Side-chain changes in a minibinder against a phage major tail protein

A phenylalanine on a β-strand, near acidic loops and a short leucine-bearing helix, marked the site examined here. The target was a TP901-1 family phage major tail protein from Carnobacteriaceae, possibly a single domain of it. All structures and binding outcomes below came from computational prediction, and none was measured.

Target sequence: MTVQPIEGKKVVYLVQATNAAKGTKALLPGFQTEGTWTREHEALDEQTKSGRILGYGAKTETFELTLYSAPGDGGQEVITDAYDNEGQVKVWRVELSENSDGSYPARFGYSIIQSVAISDADSFAELTVTLPVIGITQPGTLADIPEELLNLALYGFEKPGEKTGELGATQPE

Starting binder: GKSRRSDDERDKVKDKEAHKRLIRKMLGDDIPDEDLEFDTQQEFYAAFFRLAVRRKGILNQKELGEFLKQQ

Predicted structure:
Amino acid sequence: MTVQPIEGKKVVYLVQATNAAKGTKALLPGFQTEGTWTREHEALDEQTKSGRILGYGAKTETFELTLYSAPGDGGQEVITDAYDNEGQVKVWRVELSENSDGSYPARFGYSIIQSVAISDADSFAELTVTLPVIGITQPGTLADIPEELLNLALYGFEKPGEKTGELGATQPE
Amino acid sequence: GKSRRSDDERDKVKDKEAHKRLIRKMLGDDIPDEDLEFDTQQEFYAAFFRLAVRRKGILNQKELGEFLKQQ
């Protein structure tokens, strides 16, 4: 039996201001080096004369991101503007593992910005952001993911002869 | 008065020359202009990552974060 290495899923988080014009693409805030999607139920635990009763309570979901942004990052602006204005932000968690029909699995939710920690620098700034989801996320799919976002998965499966050169090289015409 | 910005404007790189200098400062002064073609912030990040792989041997986003933290 041969055990092949299994690459982990590649996930990116996109954000959009709630007042963005229809048809506007979502923004990638920074280089996202860590991302956590936490889903919880309260456990309802009742001891009765007839025995212990366990059940599900309220659902909560939270995104936590660590990212590095270059100057003028629009996604960072969306996040900090939402914090400052006590507003909501649209968030997509996109899995960069293509479905058979060419789409990408995604989760969508509205979030608030509970906290933003910014470590300033004259190059890339590190942000740590906590985004509690309002309600729960909704499953869906996205198509037409820009190639730039797909490159954050580093590389996909390649058929023989499909590309030339080392990883990261510009493809010759 | 102050203009309200749209997400289309937020996605555009405002100062391409500054972004090119940032790439060259961090990844190599000898990176040619044909490797520095981007109009949006997303394109800039993609270009940066590809060049970081090629020039610094970065293998994943965790290593990229460690590299960026040290700068």
């Amino acid at each position: 039996m041969t055990v092949q290495p299994i690459e982990g899923k590649k996930v990116v988080y996109l954000v959009q201001a709630t007042n963005a014009a229809k048809g506007t693409k979502a923004l990638l805030p920074g280089f996202q080096t860590e991302g956590t999607w936490t889903r919880e139920h309260e456990a309802l635990d009742e001891q009765t004369k007839s025995g212990r009763i366990l059940g599900y309570g309220a659902k909560t979901e939270t995104f936590e991101l660590t990212l590095y942004s270059a100057p003028g990052d629009g996604g960072q602006e969306v996040i900090t503007d939402a914090y400052d204005n006590e507003g909501q932000v649209k968030v997509w968690r996109v899995e960069l593992s293509e479905n058979s029909d060419g789409s990408y699995p995604a989760r969508f939710g509205y979030s608030i910005i509970q906290s933003v920690a910014i470590s300033d620098a004259d190059s890339f700034a590190e942000l740590t952001v906590t985004l509690p989801v309002i309600g729960i996320t909704q499953p869906g799919t996205l198509a037409d993911i820009p190639e730039e976002l797909l490159n954050l998965a580093l590389y996909g499966f390649e058929k023989p002869g499909e590309k030339t050169g080392e990883l990261g090289a510009t493809q010759p015409e | 008065g102050k203009s309200r910005r749209s997400d289309d404007e937020r996605d555009k790189v405002k100062d391409k020359e500054a972004h090119k200098r940032l790439i060259r400062k961090m990844l190599g002064d000898d990176i040619p202009d044909e490797d520095l073609e981007f109009d949006t912030q997303q394109e800039f990040y993609a270009a940066f990552f590809r060049l970081a792989v090629r020039r610094k041997g970065i293998l994943n986003q965790k290593e990229l974060g460690e590299f960026l933290k040290q700068q």

The 71-residue starting binder could not be placed reliably on the target. Each design was made from, and compared with, the best one so far, called the incumbent.

Design 1 changed Phe49 to Val in binder helix 2 and Leu68 to Glu in helix 3, which was predicted to diminish binding. Neither it nor the start had a dependable pose, so contacts could not explain the loss. The start remained the incumbent.

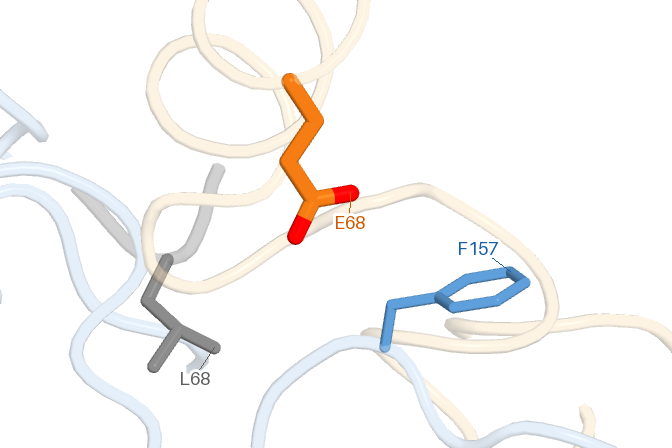
Leu68 to Glu near target Phe157, with the old binder overlaid on the new pose; close-ups show old side chains gray, new ones orange and target residues blue. These views use one predicted model apiece and draw its polar contacts as dashes; some don't hold up in repeat predictions, and the text doesn't count them.

In design 2, Asp7 to Tyr in the binder's N-terminal loop and Val53 to Phe in helix 2 left predicted binding essentially unchanged. Tyr7 grazed target Thr24, and Phe53 lay against target Leu154 and Leu167. That hydrophobic match brought no evident benefit, and neither change was kept.

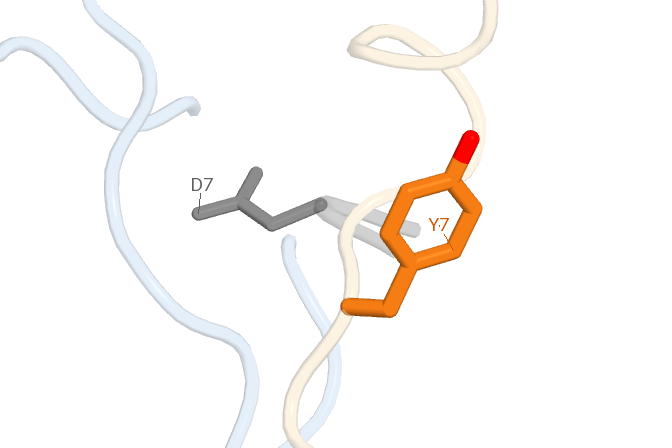
Asp7 to Tyr, with the old binder overlaid on the new pose and no target residue near enough to draw.

Design 3 paired Asp7 to Ile with Gln61 to Glu in helix 3, and predicted binding again held level. Ile7 only brushed target Thr24, while Glu61 formed a salt bridge with target Lys10. The start was retained.

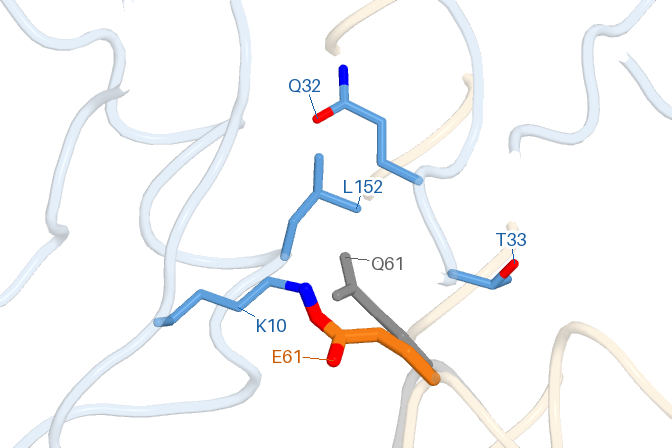
Gln61 to Glu with target Lys10, Gln32, Thr33 and Leu152.

Design 4 changed Met26 to Phe in helix 1 and Gln42 to Leu in helix 2, and was predicted to boost binding greatly. Phe26 packed against target Ser123 and Phe124, and Leu42 settled among target Leu28, Pro146, Glu148 and Leu149. Covering these two largely nonpolar patches probably anchored both helices, although the contributions could not be separated. This became the incumbent.

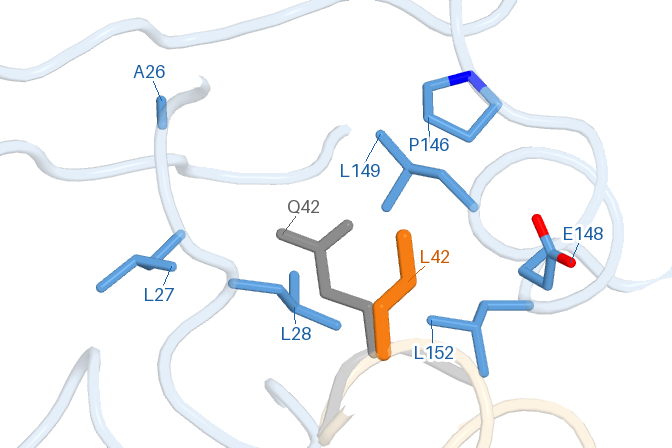
Gln42 to Leu with target Leu28, Pro146, Glu148 and Leu149.

Tyr45 to Lys in helix 2 and Leu68 to Ile, in design 5, made little difference to predicted binding. Tyr45 had rested on target Gly30 and Phe31 and hydrogen-bonded to Asp73 and the Ala70 backbone. Lys45 kept that packing, formed a salt bridge with Asp73 and bonded to the target's Leu28 backbone, apparently a fair exchange. Ile68, like the leucine, met target Tyr68 and Phe124. The incumbent stood.

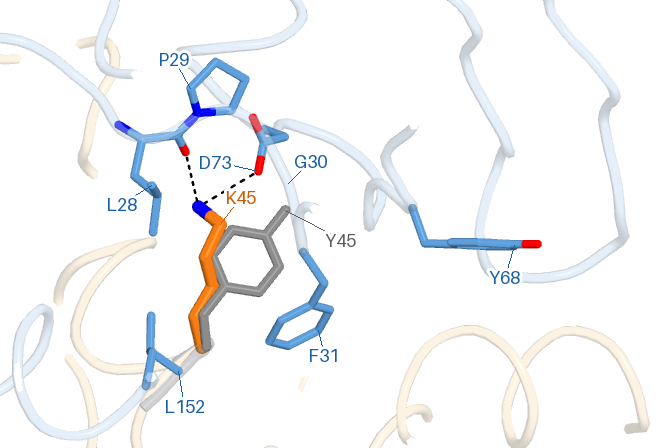
Tyr45 to Lys with target Leu28, Gly30, Phe31 and Asp73.

Design 6, with Asp11 to Leu in the N-terminal loop and Phe49 to Trp, was predicted to diminish binding. Leu11 added target Lys25 to the existing Leu27 contact. Phe49 had touched target Asn151 and Leu152, but Trp49 kept only Leu152, suggesting that the larger ring fitted less well. Both changes were dropped.

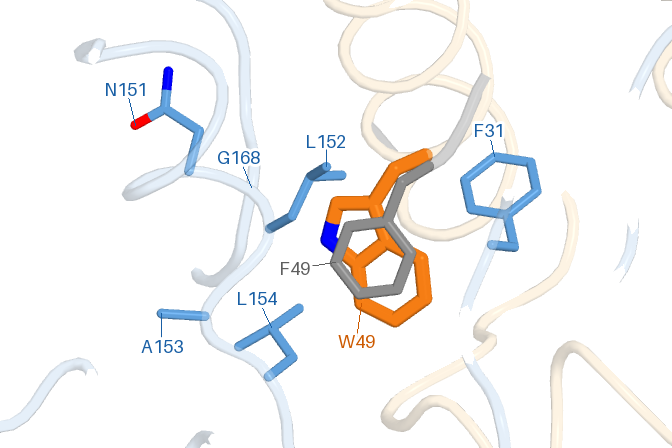
Phe49 to Trp with target Phe31, Asn151 and Leu152.

Design 7 changed Arg10 to Asp in the same loop and Phe44 to Met in helix 2; predicted binding diminished, and the design was set aside. Arg10 had lain along target Leu27, Gly74 and Val78 and paired with Asp81. The short, acidic Asp10 lost all of this and merely skimmed target Thr24. Met44 gave up the phenylalanine's contact with target Phe124 and scarcely reached Ala70. Either loss could have been responsible.

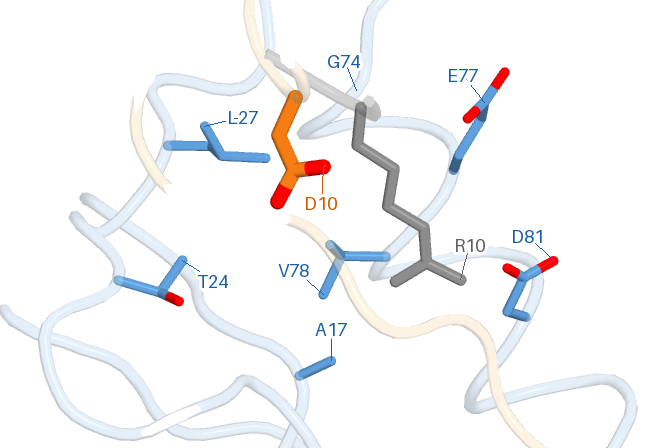
Arg10 to Asp with target Thr24, Leu27, Val78 and Asp81.

Leu42 to Asn and Arg50 to Gln, both in helix 2, made design 8, which was predicted to diminish binding sharply. Asn42 retained target Glu148 but lost Leu28, Pro146 and Leu149, as might be expected of a polar amide on a nonpolar patch. Gln50 gained target Asn151 but lacked the arginine's hydrogen bond to Thr170. Design 4 remained the incumbent.

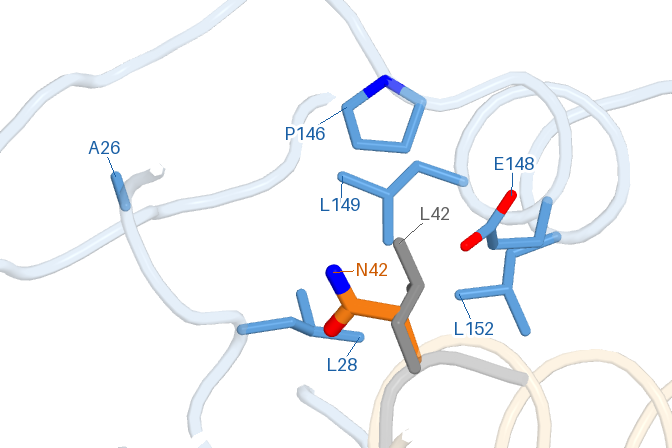
Leu42 to Asn with target Leu28, Pro146, Glu148 and Leu149.

Design 9 combined Phe44 to Asn with Gln61 to Glu, at a heavy cost to predicted binding. Like the methionine, Asn44 lost target Phe124 and hardly touched Ala70. Gln61 had contacted target Phe31 and hydrogen-bonded to the Gln32 backbone, whereas Glu61 moved to Thr33 and a salt bridge with target Lys10. The new ion pair evidently did not offset the losses, and the design was discarded.

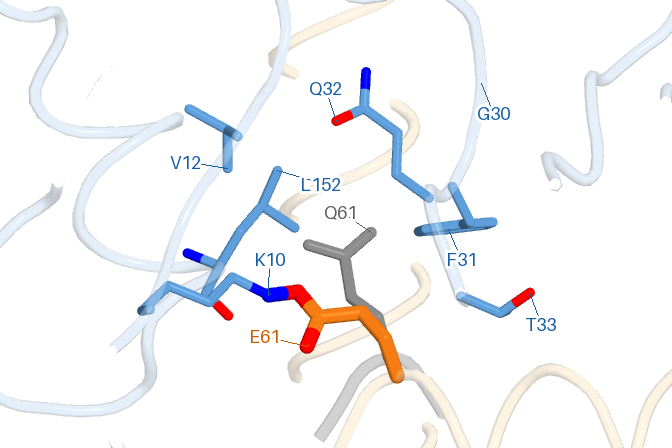
Gln61 to Glu with target Lys10, Phe31, Gln32 and Thr33.

Design 10 carried Tyr45 to Asn, Leu59 to Ala in the loop before helix 3, and Lys69 to Tyr in that helix. It was predicted to diminish binding and was not kept. Asn45 touched only target Phe31, losing the bonds to Ala70 and Asp73. Positions 59 and 69 made marginal contacts before and after, so the shortened side chain at 45 was the likeliest cause.

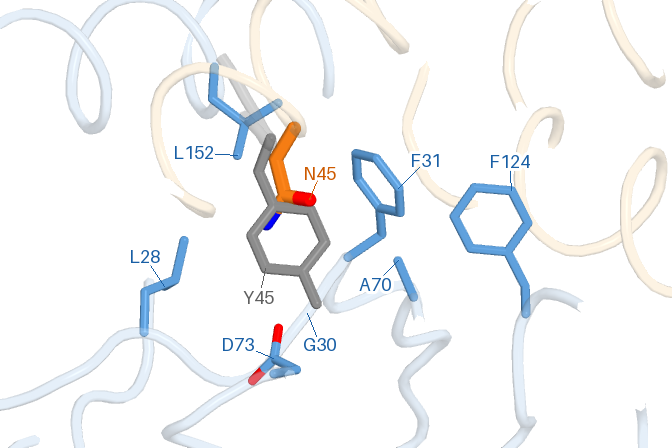
Tyr45 to Asn with target Phe31, Ala70 and Asp73.

In design 11, Glu43 to Ser in helix 2 and Tyr45 to Phe were predicted to diminish binding severely. Ser43 removed a like-charge approach to target Glu148, but also most of the packing there. Phe45 kept target Gly30 and Phe31 and reached Leu152, yet without a hydroxyl it lost the bonds to Ala70 and Asp73. This suggested that position 45 needed a polar tip, though Ser43 may have shared the blame. The incumbent was unchanged.

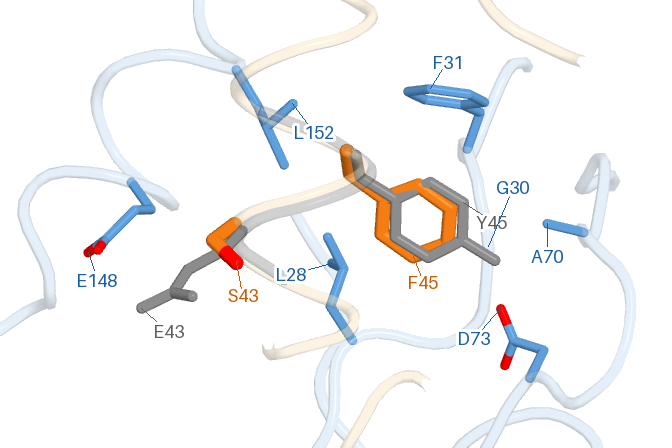
Tyr45 to Phe and Glu43 to Ser with target Phe31, Ala70, Asp73 and Glu148.

Design 12 changed Gln41 to Met in helix 2, Tyr45 to Lys and Leu59 to Arg, together predicted to boost binding. Gln41 had hydrogen-bonded to the backbone of target Pro71 and Gly72. Met41 instead lay against Gly72 and Asp73, while binder His19 picked up a bond to Pro71. Lys45 again paired with Asp73, and Arg59 only grazed target Tyr155. Since Lys45 had brought no gain alongside Ile68, it could not be credited alone. All three changes passed into the new incumbent.

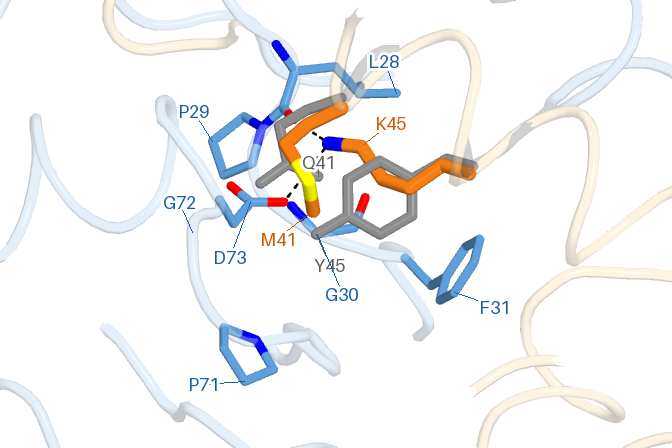
Tyr45 to Lys and Gln41 to Met with target Phe31, Pro71, Gly72 and Asp73.

Design 13 introduced Ser6 to Lys in the N-terminal loop and Lys69 to His, giving a boost in predicted binding. Ser6 had made no stable contact, but Lys6 formed main-chain hydrogen bonds with the backbone of target Gly23 and Lys25. Binder Arg5 also met target Lys25, and Asp7 formed a salt bridge with it. His69 simply kept the contact with target Tyr68, so better seating of the loop seemed the more likely explanation. This design took over as incumbent.

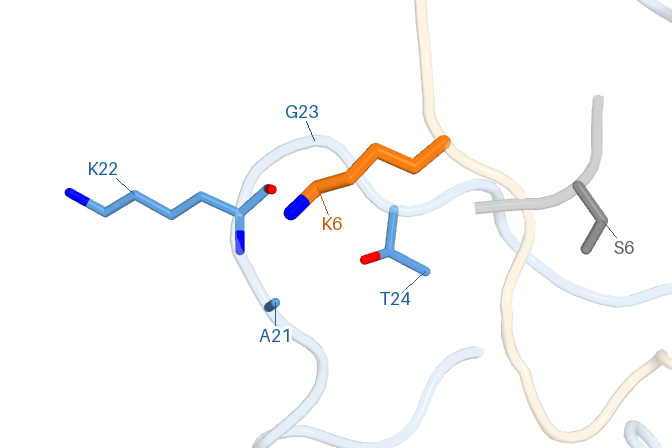
Ser6 to Lys beside target Ala21 to Thr24, with the old binder overlaid on the new pose.

Lys6 to Ser and Lys45 to Tyr, in design 14, were predicted to diminish binding. Ser6 lost the backbone pairing, and binder Arg5 and Asp7 let go of target Lys25. Tyr45 regained its hydrogen bonds to target Ala70 and Asp73 in place of the salt bridge. Tyrosine and lysine had appeared comparable in design 5, which pointed toward the loosened loop. Both lysines were retained.

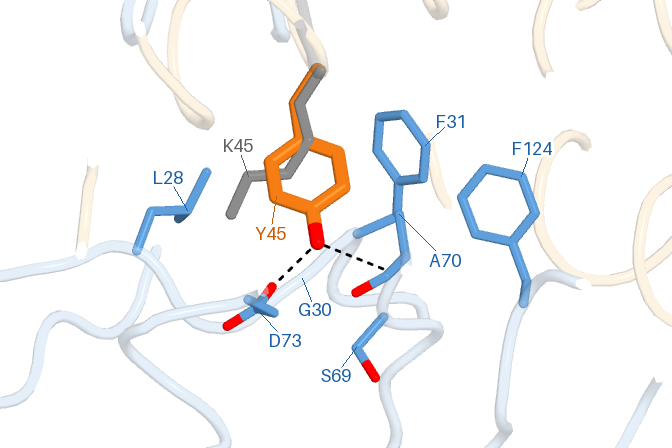
Lys45 to Tyr with target Gly30, Phe31, Ala70 and Asp73.

Design 15 changed Leu42 to Glu and Leu68 to Arg, and predicted binding fell steeply. Leu42 had packed against target Pro146, Glu148 and Leu149, and Leu68 against target Phe31, Tyr68 and Phe124. With both replaced, no reliable pose remained. Charges probably suited these largely nonpolar patches poorly, and Glu42 may also have been repelled by Glu148. The design was rejected.

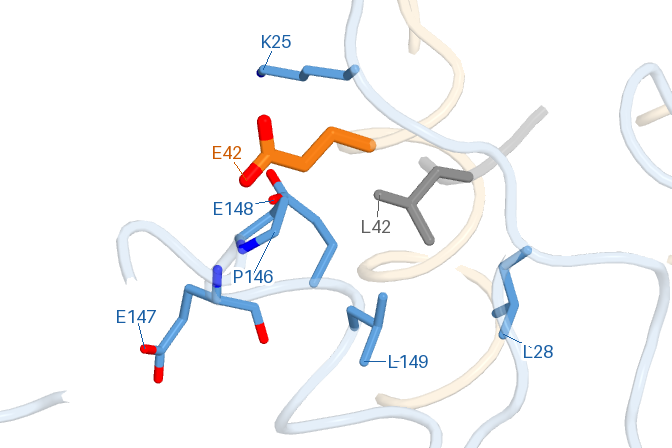
Leu42 to Glu near target Pro146, Glu148 and Leu149, with the variant overlaid on the earlier pose.

Design 13 was the best overall, with a confidently modelled interface and predicted binding far above that of the start. It carried Lys6, Phe26, Met41, Leu42, Lys45, Arg59 and His69.

Its sequence: GKSRRKDDERDKVKDKEAHKRLIRKFLGDDIPDEDLEFDTMLEFKAAFFRLAVRRKGIRNQKELGEFLHQQ

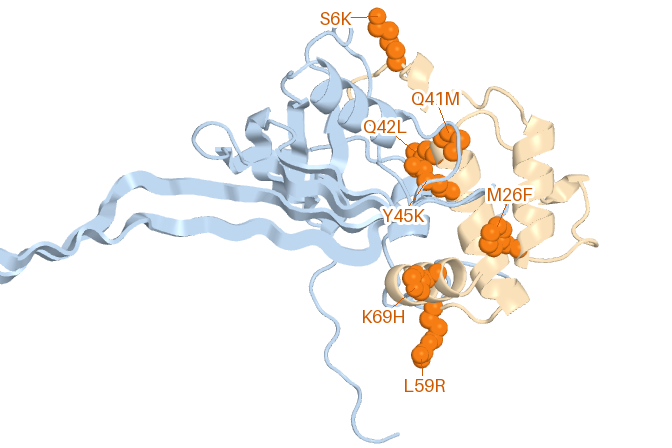
The whole final complex, with the target pale blue, the binder pale orange and side chains that differ from the start as orange spheres.

Because changes came in groups, preferences at single positions remained inferences. The predictions favored a hydrophobic core, with binder Leu42 on target Pro146 and Leu149, Phe49 on Leu152, Phe44 on Ala70, and Phe26, Phe48 and an aliphatic residue at 68 covering target Phe31 and Phe124 between them. At binder position 45 they favored a long, polar-tipped side chain, lysine or tyrosine, that could cross Phe31 and bond to Asp73. Around the rim they favored binder Arg10 opposite target Asp81, Met41 against Gly72 and Asp73, and Lys6 in a loop paired with the target backbone at Gly23 and Lys25. They disfavored designs with polar or charged residues at 42 or 68, an acid at 10, replacements for the phenylalanines at 44 or 49, or a residue at 45 unable to bond to Asp73.